# Shaping a nanobody against a PadR family regulator

A tryptophan is the bulkiest residue of this largely helical site, where aliphatic side chains mingle with polar and charged ones. The target is a DNA-binding transcriptional regulator of the PadR family from Bacillales, and the binder is a nanobody.

Target sequence: MIPISHEVYRMDRELMKGSIDILLLSEIITQDKYGFEIMESLKKKSADTYYMSEGTLYTALKRNELKGLVVSYWTKVKGSGRRKYYHITDAGCTQLIKQLAEWQKLNSIIRRCSALNEKSSC

Starting nanobody: DVQLVESGGGLVQPGGSLRLSCAASESSLSNALMAWYRQGPGEQRELVAVIITADRLFYADSVKGRFTISRDNAKNMVYLLMSNLRPEDTAVYYCNRLFSEPWGQGTQVTVSS

A model of the two together, with the target as the first chain:
């Protein structure tokens, strides 16, 4: 077994593009978060294999806000003035649940078609 | 880790009601996204209801207005109140954290005249 101490594994960014909204909505469905908090949580939960840039994050937050899936609000904080938090709407919760169901179907399709478990052909 | 035990199923006539219960023995359910699923004969398991908070509840279209999901944090229980039952509601019902494994044994609900 070759140690990987010299290279940090990272998820393919093109593959992750299809899951950005799922990841974002999943982070805020349990509690409201501000932008940096979302990025740090994803980094931690992915064991440092995924780093969502600020550009990707705020583009996705804006897109989801325009769709009515997320709303934002300002909260006062000491020393920094204010911090923008994001709250998932009921429509956002519905969309996340639907997207997670579709992701599970996709995972099943990939497993069947790639012969990862050596089952029938696709 | 957490063993979830479903109970409360049975045989009922169309139009009848049942309340299903989901108990956890080891972990708190109070902050979990909890769900009820069902699997009919020869069918895939399908999502029926989700509870995020007491006020954020989501239902499959086929059960809206007839089923109610709820949670009792003090008893560490999740419930599914099923009303106006129909033969197509016949299935094994499962409780779990949303999109999680493993699955319990489920509880059989049979709606038949």
């Amino acid at each position: 077994m070759i140690p990987i101490s010299h290279e940090v594994y990272r998820m393919d960014r093109e593959l992750m593009k299809g899951s950005i909204d799922i990841l974002l909505l999943s982070e805020i469905i349990t509690q409201d978060k501000y932008g940096f908090e979302i990025m740090e949580s994803l980094k931690k939960k992915s064991a440092d294999t995924y780093y969502m840039s600020e550009g990707t994050l705020y583009t996705a937050l804006k897109r989801n806000e325009l769709k009515g899936l997320v709303v934002s609000y300002w909260t006062k904080v000491k020393g920094s003035g204010r911090r923008k938090y994001y709250h998932i709407t009921d429509a956002g919760c519905t969309q996340l649940i639907k997207q997670l169901a579709e992701w599970q179907k996709l995972n099943s399709i990939i497993r069947r078609c790639s012969a990862l478990n050596e089952k029938s052909s696709c | 880790d957490v063993q979830l035990v479903e109970s409360g199923g049975g045989l009922v006539q169309p139009g009848g009601s049942l309340r299903l219960s989901c108990a956890a023995s080891e972990s708190s359910l109070s902050n979990a996204l909890m769900a009820w699923y069902r699997q009919g004969p020869g069918e895939q398991r399908e999502l029926v209801a989700v509870i995020i908070t007491a006020d954020r509840l989501f239902y499959a279209d086929s059960v809206k207005g007839r089923f109610t999901i709820s949670r009792d944090n003090a008893k560490n229980m999740v419930y599914l109140l099923m009303s106006n039952l129909r033969p197509e509601d016949t299935a094994v019902y499962y409780c779990n954290r949303l999109f999680s494994e493993p699955w319990g044994q489920g509880t059989q609900v049979t709606v038949s005249s």

All structures and outcomes here come from calculation, not from experiment. Numbering is sequential along each chain, with no antibody scheme. Each step makes replacements in the binder and is compared with the best design so far.

## Step 1: Ala54Asp

Ala54 in CDR2 has no steady contact with the target. Its replacement is predicted to be harmless but no help. Aspartate finds no partner either, and the starting design stays.

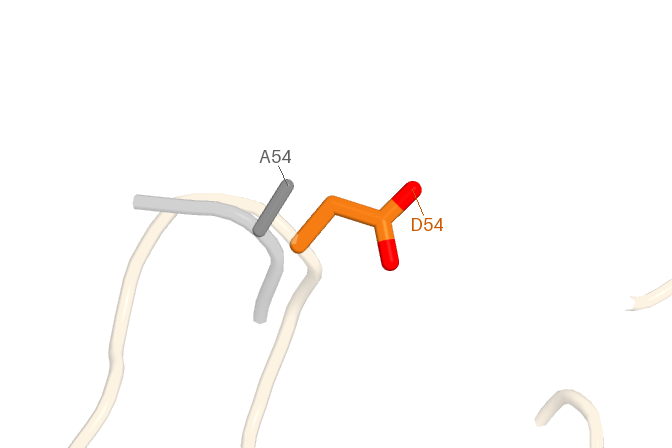
Ala54Asp, with no target residue near enough to draw; close-ups show old side chains in gray, new ones in orange and target residues in blue. Only one of the repeated predictions is pictured each time, with dashes for its possible hydrogen bonds; the description keeps to bonds found in a majority of the models.

## Step 2: Asp55Gly and Phe99Pro

Asp55 in CDR2 makes no lasting contact, while Phe99 in CDR3 lies against the target's Leu100, Ala101 and Gln104. Predicted binding is much stronger, and both replacements are carried forward.

Gly55 remains out of contact, and Pro99 rests on the target's Leu100 and Trp103. The binder's Tyr37 and Asn96 gain hydrogen bonds to target Gln104, and its Arg56 reaches target Cys93. Compact proline may open access to the glutamine's amide, though glycine could also contribute.

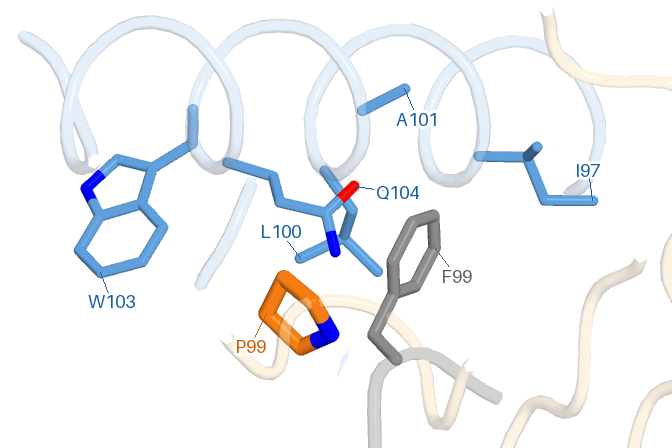
Phe99Pro beside target Leu100, Ala101, Trp103 and Gln104.

## Step 3: Ile52Val and Asn96Phe

Ile52 in CDR2 touches the target's Ile29, Cys93 and Ile97, and Asn96 in CDR3 hydrogen-bonds to its Gln104. The variant is a far poorer predicted binder.

The shorter valine reaches only Ile29. Phenylalanine, whose ring cannot replace the hydrogen bond, just grazes Gln104, and the binder's Ser100 and Trp103 lose that residue too. Either loss could matter.

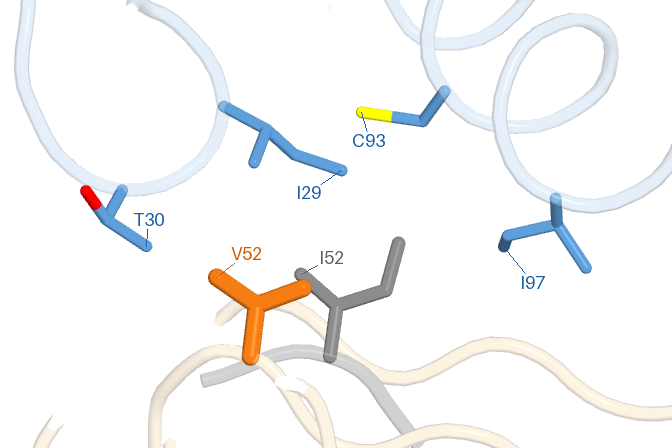
Ile52Val with target Ile29, Thr30, Cys93 and Ile97.

## Step 4: Phe58Trp and Pro99Phe

Phe58 in CDR2 covers the target's Thr94 and Ile97, and Pro99 meets its Leu100 and Trp103. The pair is disfavored by the calculation.

Trp58 keeps the same partners. Phe99 resumes its original contacts, while the binder's Tyr37 and Asn96 lose their bonds to target Gln104 and its Leu98 leaves target Leu100. The large ring at 99 plausibly obstructs these neighbors.

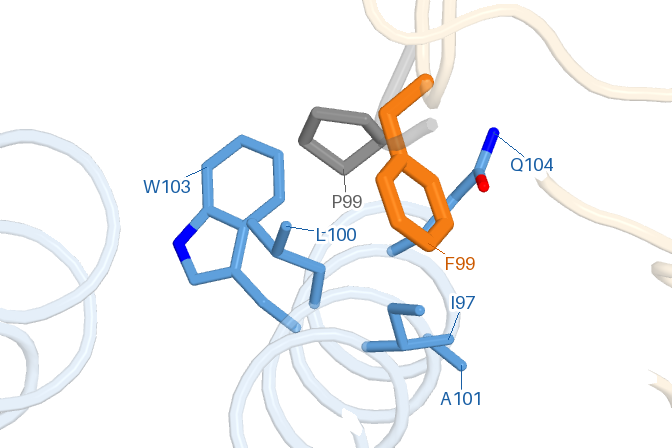
Pro99Phe near target Leu100, Ala101, Trp103 and Gln104.

## Step 5: Val50Ser and Phe58Arg

Val50 in CDR2 and Phe58 both press on the target's Ile97, and Phe58 also on its Thr94. This design is predicted to bind much worse.

Ser50 scarcely reaches Ile97. Arg58 still touches it and forms a salt bridge and a backbone hydrogen bond with target Asp90. These and other new contacts apparently cannot repay the loss of nonpolar cover around Ile97.

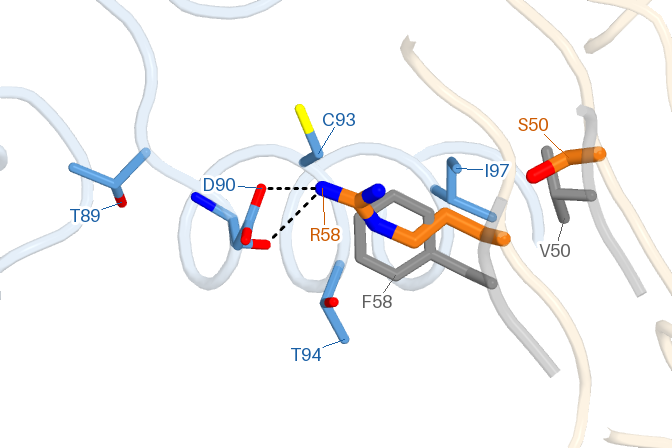
Phe58Arg and Val50Ser with target Asp90, Cys93, Thr94 and Ile97.

## Step 6: Ala32Ser

Ala32 in CDR1 does not engage the target. Predicted binding is essentially unchanged. The added hydroxyl gains no steady contact, and the replacement is not kept.

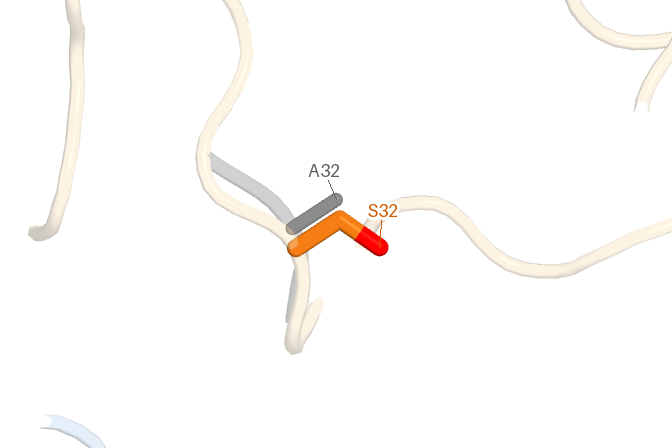
Ala32Ser, with no target residue close enough to show.

## Step 7: Val50Phe and Pro99Asn

Val50 sits on the target's Ile97, and Pro99 on its Leu100 and Trp103. The combination is strongly disfavored by the calculation.

No reliable binding arrangement emerges, so new contacts cannot be read. Crowding at 50 and a polar group on a hydrophobic patch at 99 are only possible causes.

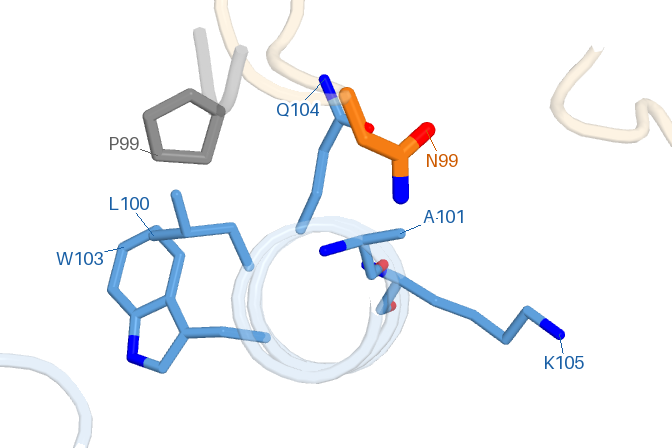
Pro99Asn, overlaid on the earlier design's pose, near target Leu100, Trp103 and Gln104.

## Step 8: Ser100Thr

Ser100 in CDR3 hydrogen-bonds through its backbone to the target's Gln104. The replacement is predicted to be neutral and is not retained.

Threonine preserves the bond, as suits a main-chain interaction. A new hydrogen bond from binder Glu101 to target Ser108 brings no evident benefit.

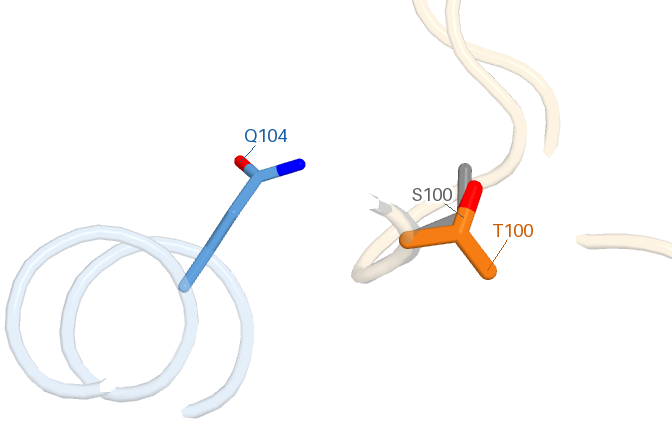
Ser100Thr next to target Gln104.

## Step 9: Asn96Phe and Glu101Asn

Asn96 bonds to the target's Gln104, and Glu101 in CDR3 leans on its Ser108. Predicted binding is far weaker.

Phe96 lies against Gln104 without a hydrogen bond, and Asn101 has no steady partner. Binder Pro99 loses target Trp103, and binder Ser100 loses its bond to Gln104. As in step 3, nonpolar bulk seems a poor substitute for the amide.

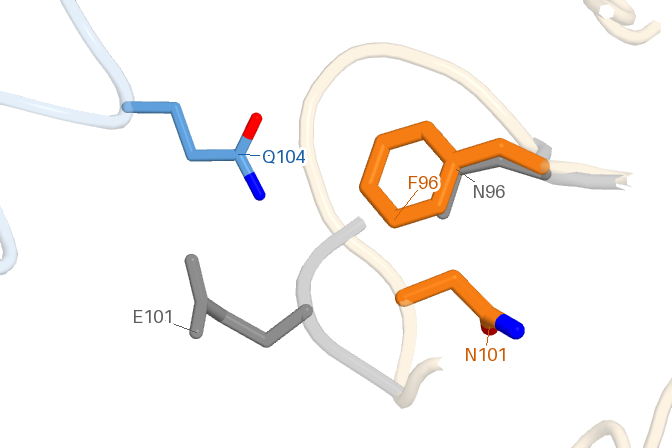
Glu101Asn and Asn96Phe by target Gln104, with the old binder overlaid on the new pose.

## Step 10: Arg56Ser and Leu98Met

Arg56 in CDR2 forms a salt bridge with the target's Asp90, bonds to the backbone of its Ile88 and touches its Cys93. Leu98 in CDR3 contacts target Ile97 and Leu100. Together the replacements are predicted to be harmful.

Ser56 only brushes Cys93, and Met98 shifts to target Leu100 and Ala101. Losing arginine's polar links is a likely cost, although leaving Ile97 may add to it.

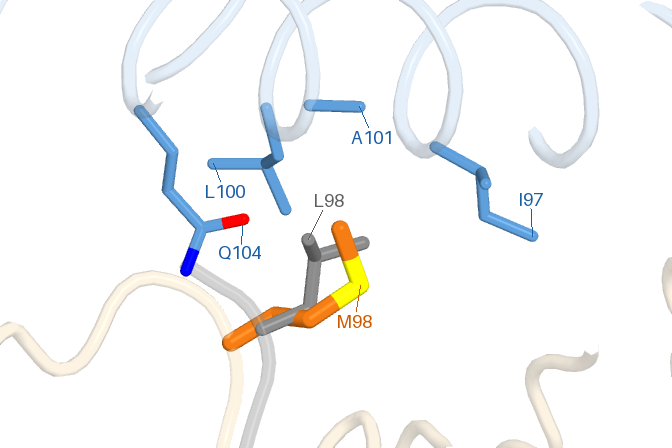
Leu98Met among target Ile97, Leu100, Ala101 and Gln104.

## Step 11: Arg56Lys and Asn96Ser

Arg56 holds the target's Ile88, Asp90 and Cys93, and Asn96 its Gln104. The result is a much poorer predicted binder.

Lysine keeps the charge but contacts only Cys93, and Ser96 has no steady contact. Arginine's forked tip and asparagine's reach probably matter, since chemically similar residues reproduce none of their polar links.

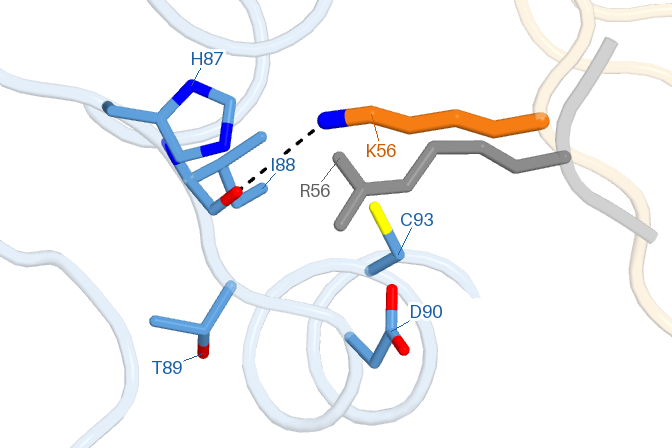
Arg56Lys with target Ile88, Asp90 and Cys93.

## Step 12: Pro99Phe and Ser100Gly

Pro99 touches the target's Leu100 and Trp103, and the Ser100 backbone bonds to its Gln104. The variant is predicted to bind worse.

The binder shifts on the target, and Gly100 loses contact. As in step 4, Tyr37 and Asn96 release target Gln104, and Leu98 leaves target Leu100. The repetition casts suspicion on Phe99, the replacement the two steps share.

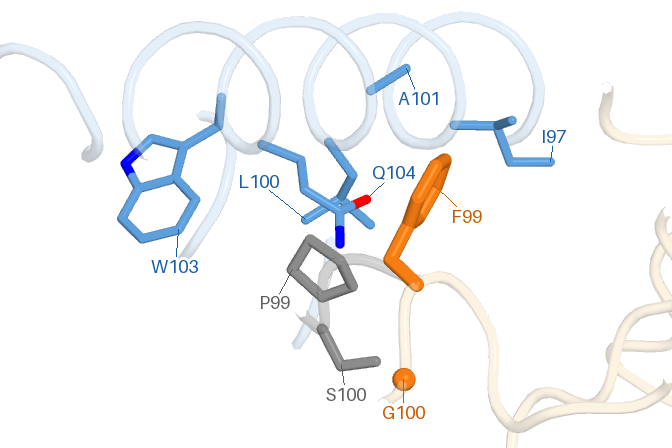
Pro99Phe and Ser100Gly near target Leu100, Trp103 and Gln104.

## Step 13: Ala54Asp

Ala54 still has no steady contact, but the binder now carries Gly55 and Pro99. The replacement is favored by the calculation and gives the new best design so far.

Asp54 itself stays unengaged. Neighboring Thr53 gains a hydrogen bond to the backbone of target Ile29, while Ile52 and Arg56 leave target Cys93. The effect is presumably indirect, through loop shape, and the contrast with step 1 suggests that it depends on the surrounding sequence.

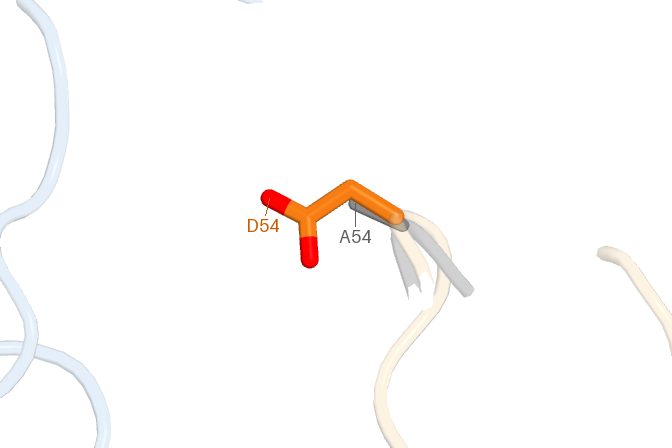
Ala54Asp, with no target residue within drawing range.

## Step 14: Asn96Tyr and Pro99Ala

Asn96 and the Pro99 backbone now both bond to the target's Gln104, and Pro99 also rests on its Leu100 and Trp103. Predicted binding is weaker.

Tyr96 keeps a bond to Gln104, but Ala99 makes only glancing contacts. The binder's Tyr37 and Trp103 lose Gln104, and its Leu98 loses target Ile97. One preserved bond seems insufficient when the surrounding fit loosens.

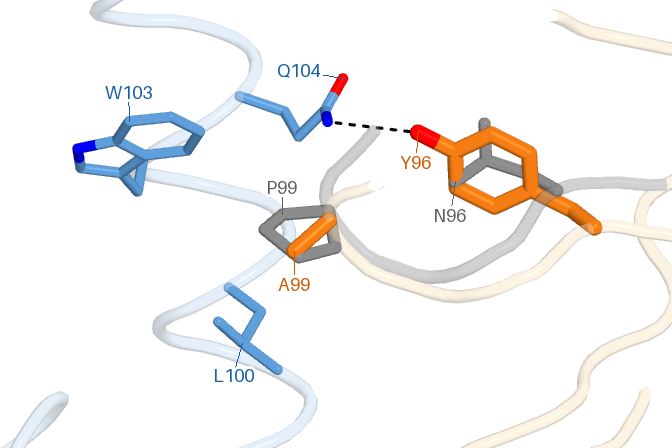
Pro99Ala and Asn96Tyr with target Leu100, Trp103 and Gln104.

## Step 15: Val50Ile and Glu101Phe

Val50 meets the target's Ile97, while Glu101 touches its Ser108 and forms a salt bridge with its Arg111. The pair is predicted to be very harmful.

Ile50 stays on Ile97, but Phe101 moves to target Trp103 and Gln104, which binder Pro99 gives up. The ring probably displaces proline as well as forfeiting the salt bridge, though the extra bulk at 50 may contribute.

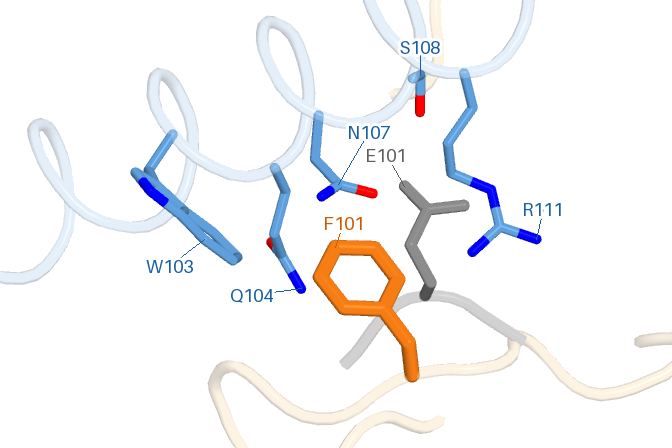
Glu101Phe near target Trp103, Gln104, Ser108 and Arg111.

## Step 16: Leu33Ile and Thr53Pro

Leu33 in CDR1 lies on the target's Ile29, and Thr53 in CDR2 bonds to that residue's backbone. The variant is a better predicted binder, and both replacements are kept.

Ile33 stays on Ile29, and Pro53 trades the hydrogen bond for contact with target Thr30. The Pro99 backbone also loses its bond to target Gln104. The contacts alone do not explain the gain, though proline may stiffen CDR2 usefully.

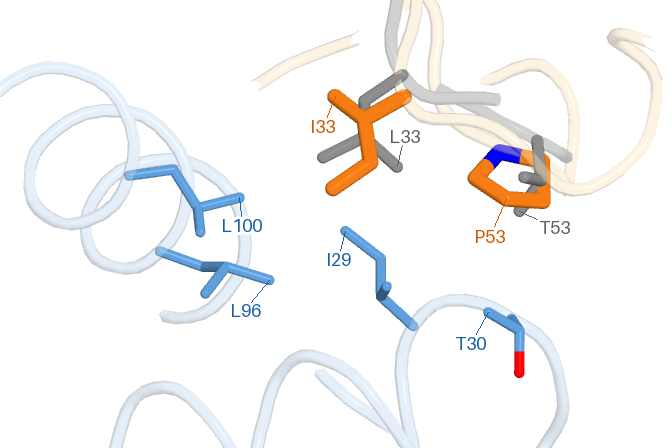
Leu33Ile and Thr53Pro with target Ile29, Thr30, Leu96 and Leu100.

## What this target wants from a binder

The overall best design carries Leu33Ile, Thr53Pro, Ala54Asp, Asp55Gly and Phe99Pro. It has a confidently modelled interface and is predicted to bind far better than the starting nanobody.

Final sequence: DVQLVESGGGLVQPGGSLRLSCAASESSLSNAIMAWYRQGPGEQRELVAVIIPDGRLFYADSVKGRFTISRDNAKNMVYLLMSNLRPEDTAVYYCNRLPSEPWGQGTQVTVSS

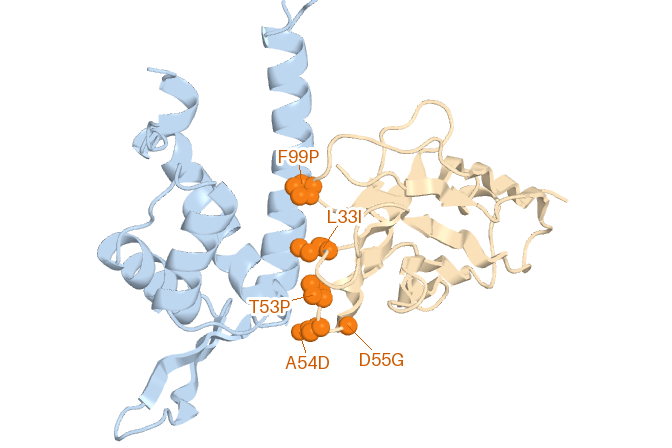
The final complex, with the target in pale blue, the binder in pale orange and side chains that differ from the start as orange spheres.

Most replacements came in pairs, so individual preferences remain inferences. The predictions favor surrounding the target's Gln104 with hydrogen bonds from the binder's Tyr37, Asn96 and Ser100 backbone, with its framework Trp103 alongside. A compact proline at 99 suits the target's Leu100 and Trp103.

They also favor nonpolar cover, from Val50, Phe58 and Leu98 over target Ile97, and from Ile33, Ile52 and Pro53 over target Ile29 and Thr30. At the ends of the site, binder Arg56 pairs with target Asp90 and the Ile88 backbone, and binder Glu101 with target Arg111 and Asn107.

The calculations argue against aromatic rings at binder positions 96, 99 and 101, against resizing Val50, and against giving up Arg56, even for lysine.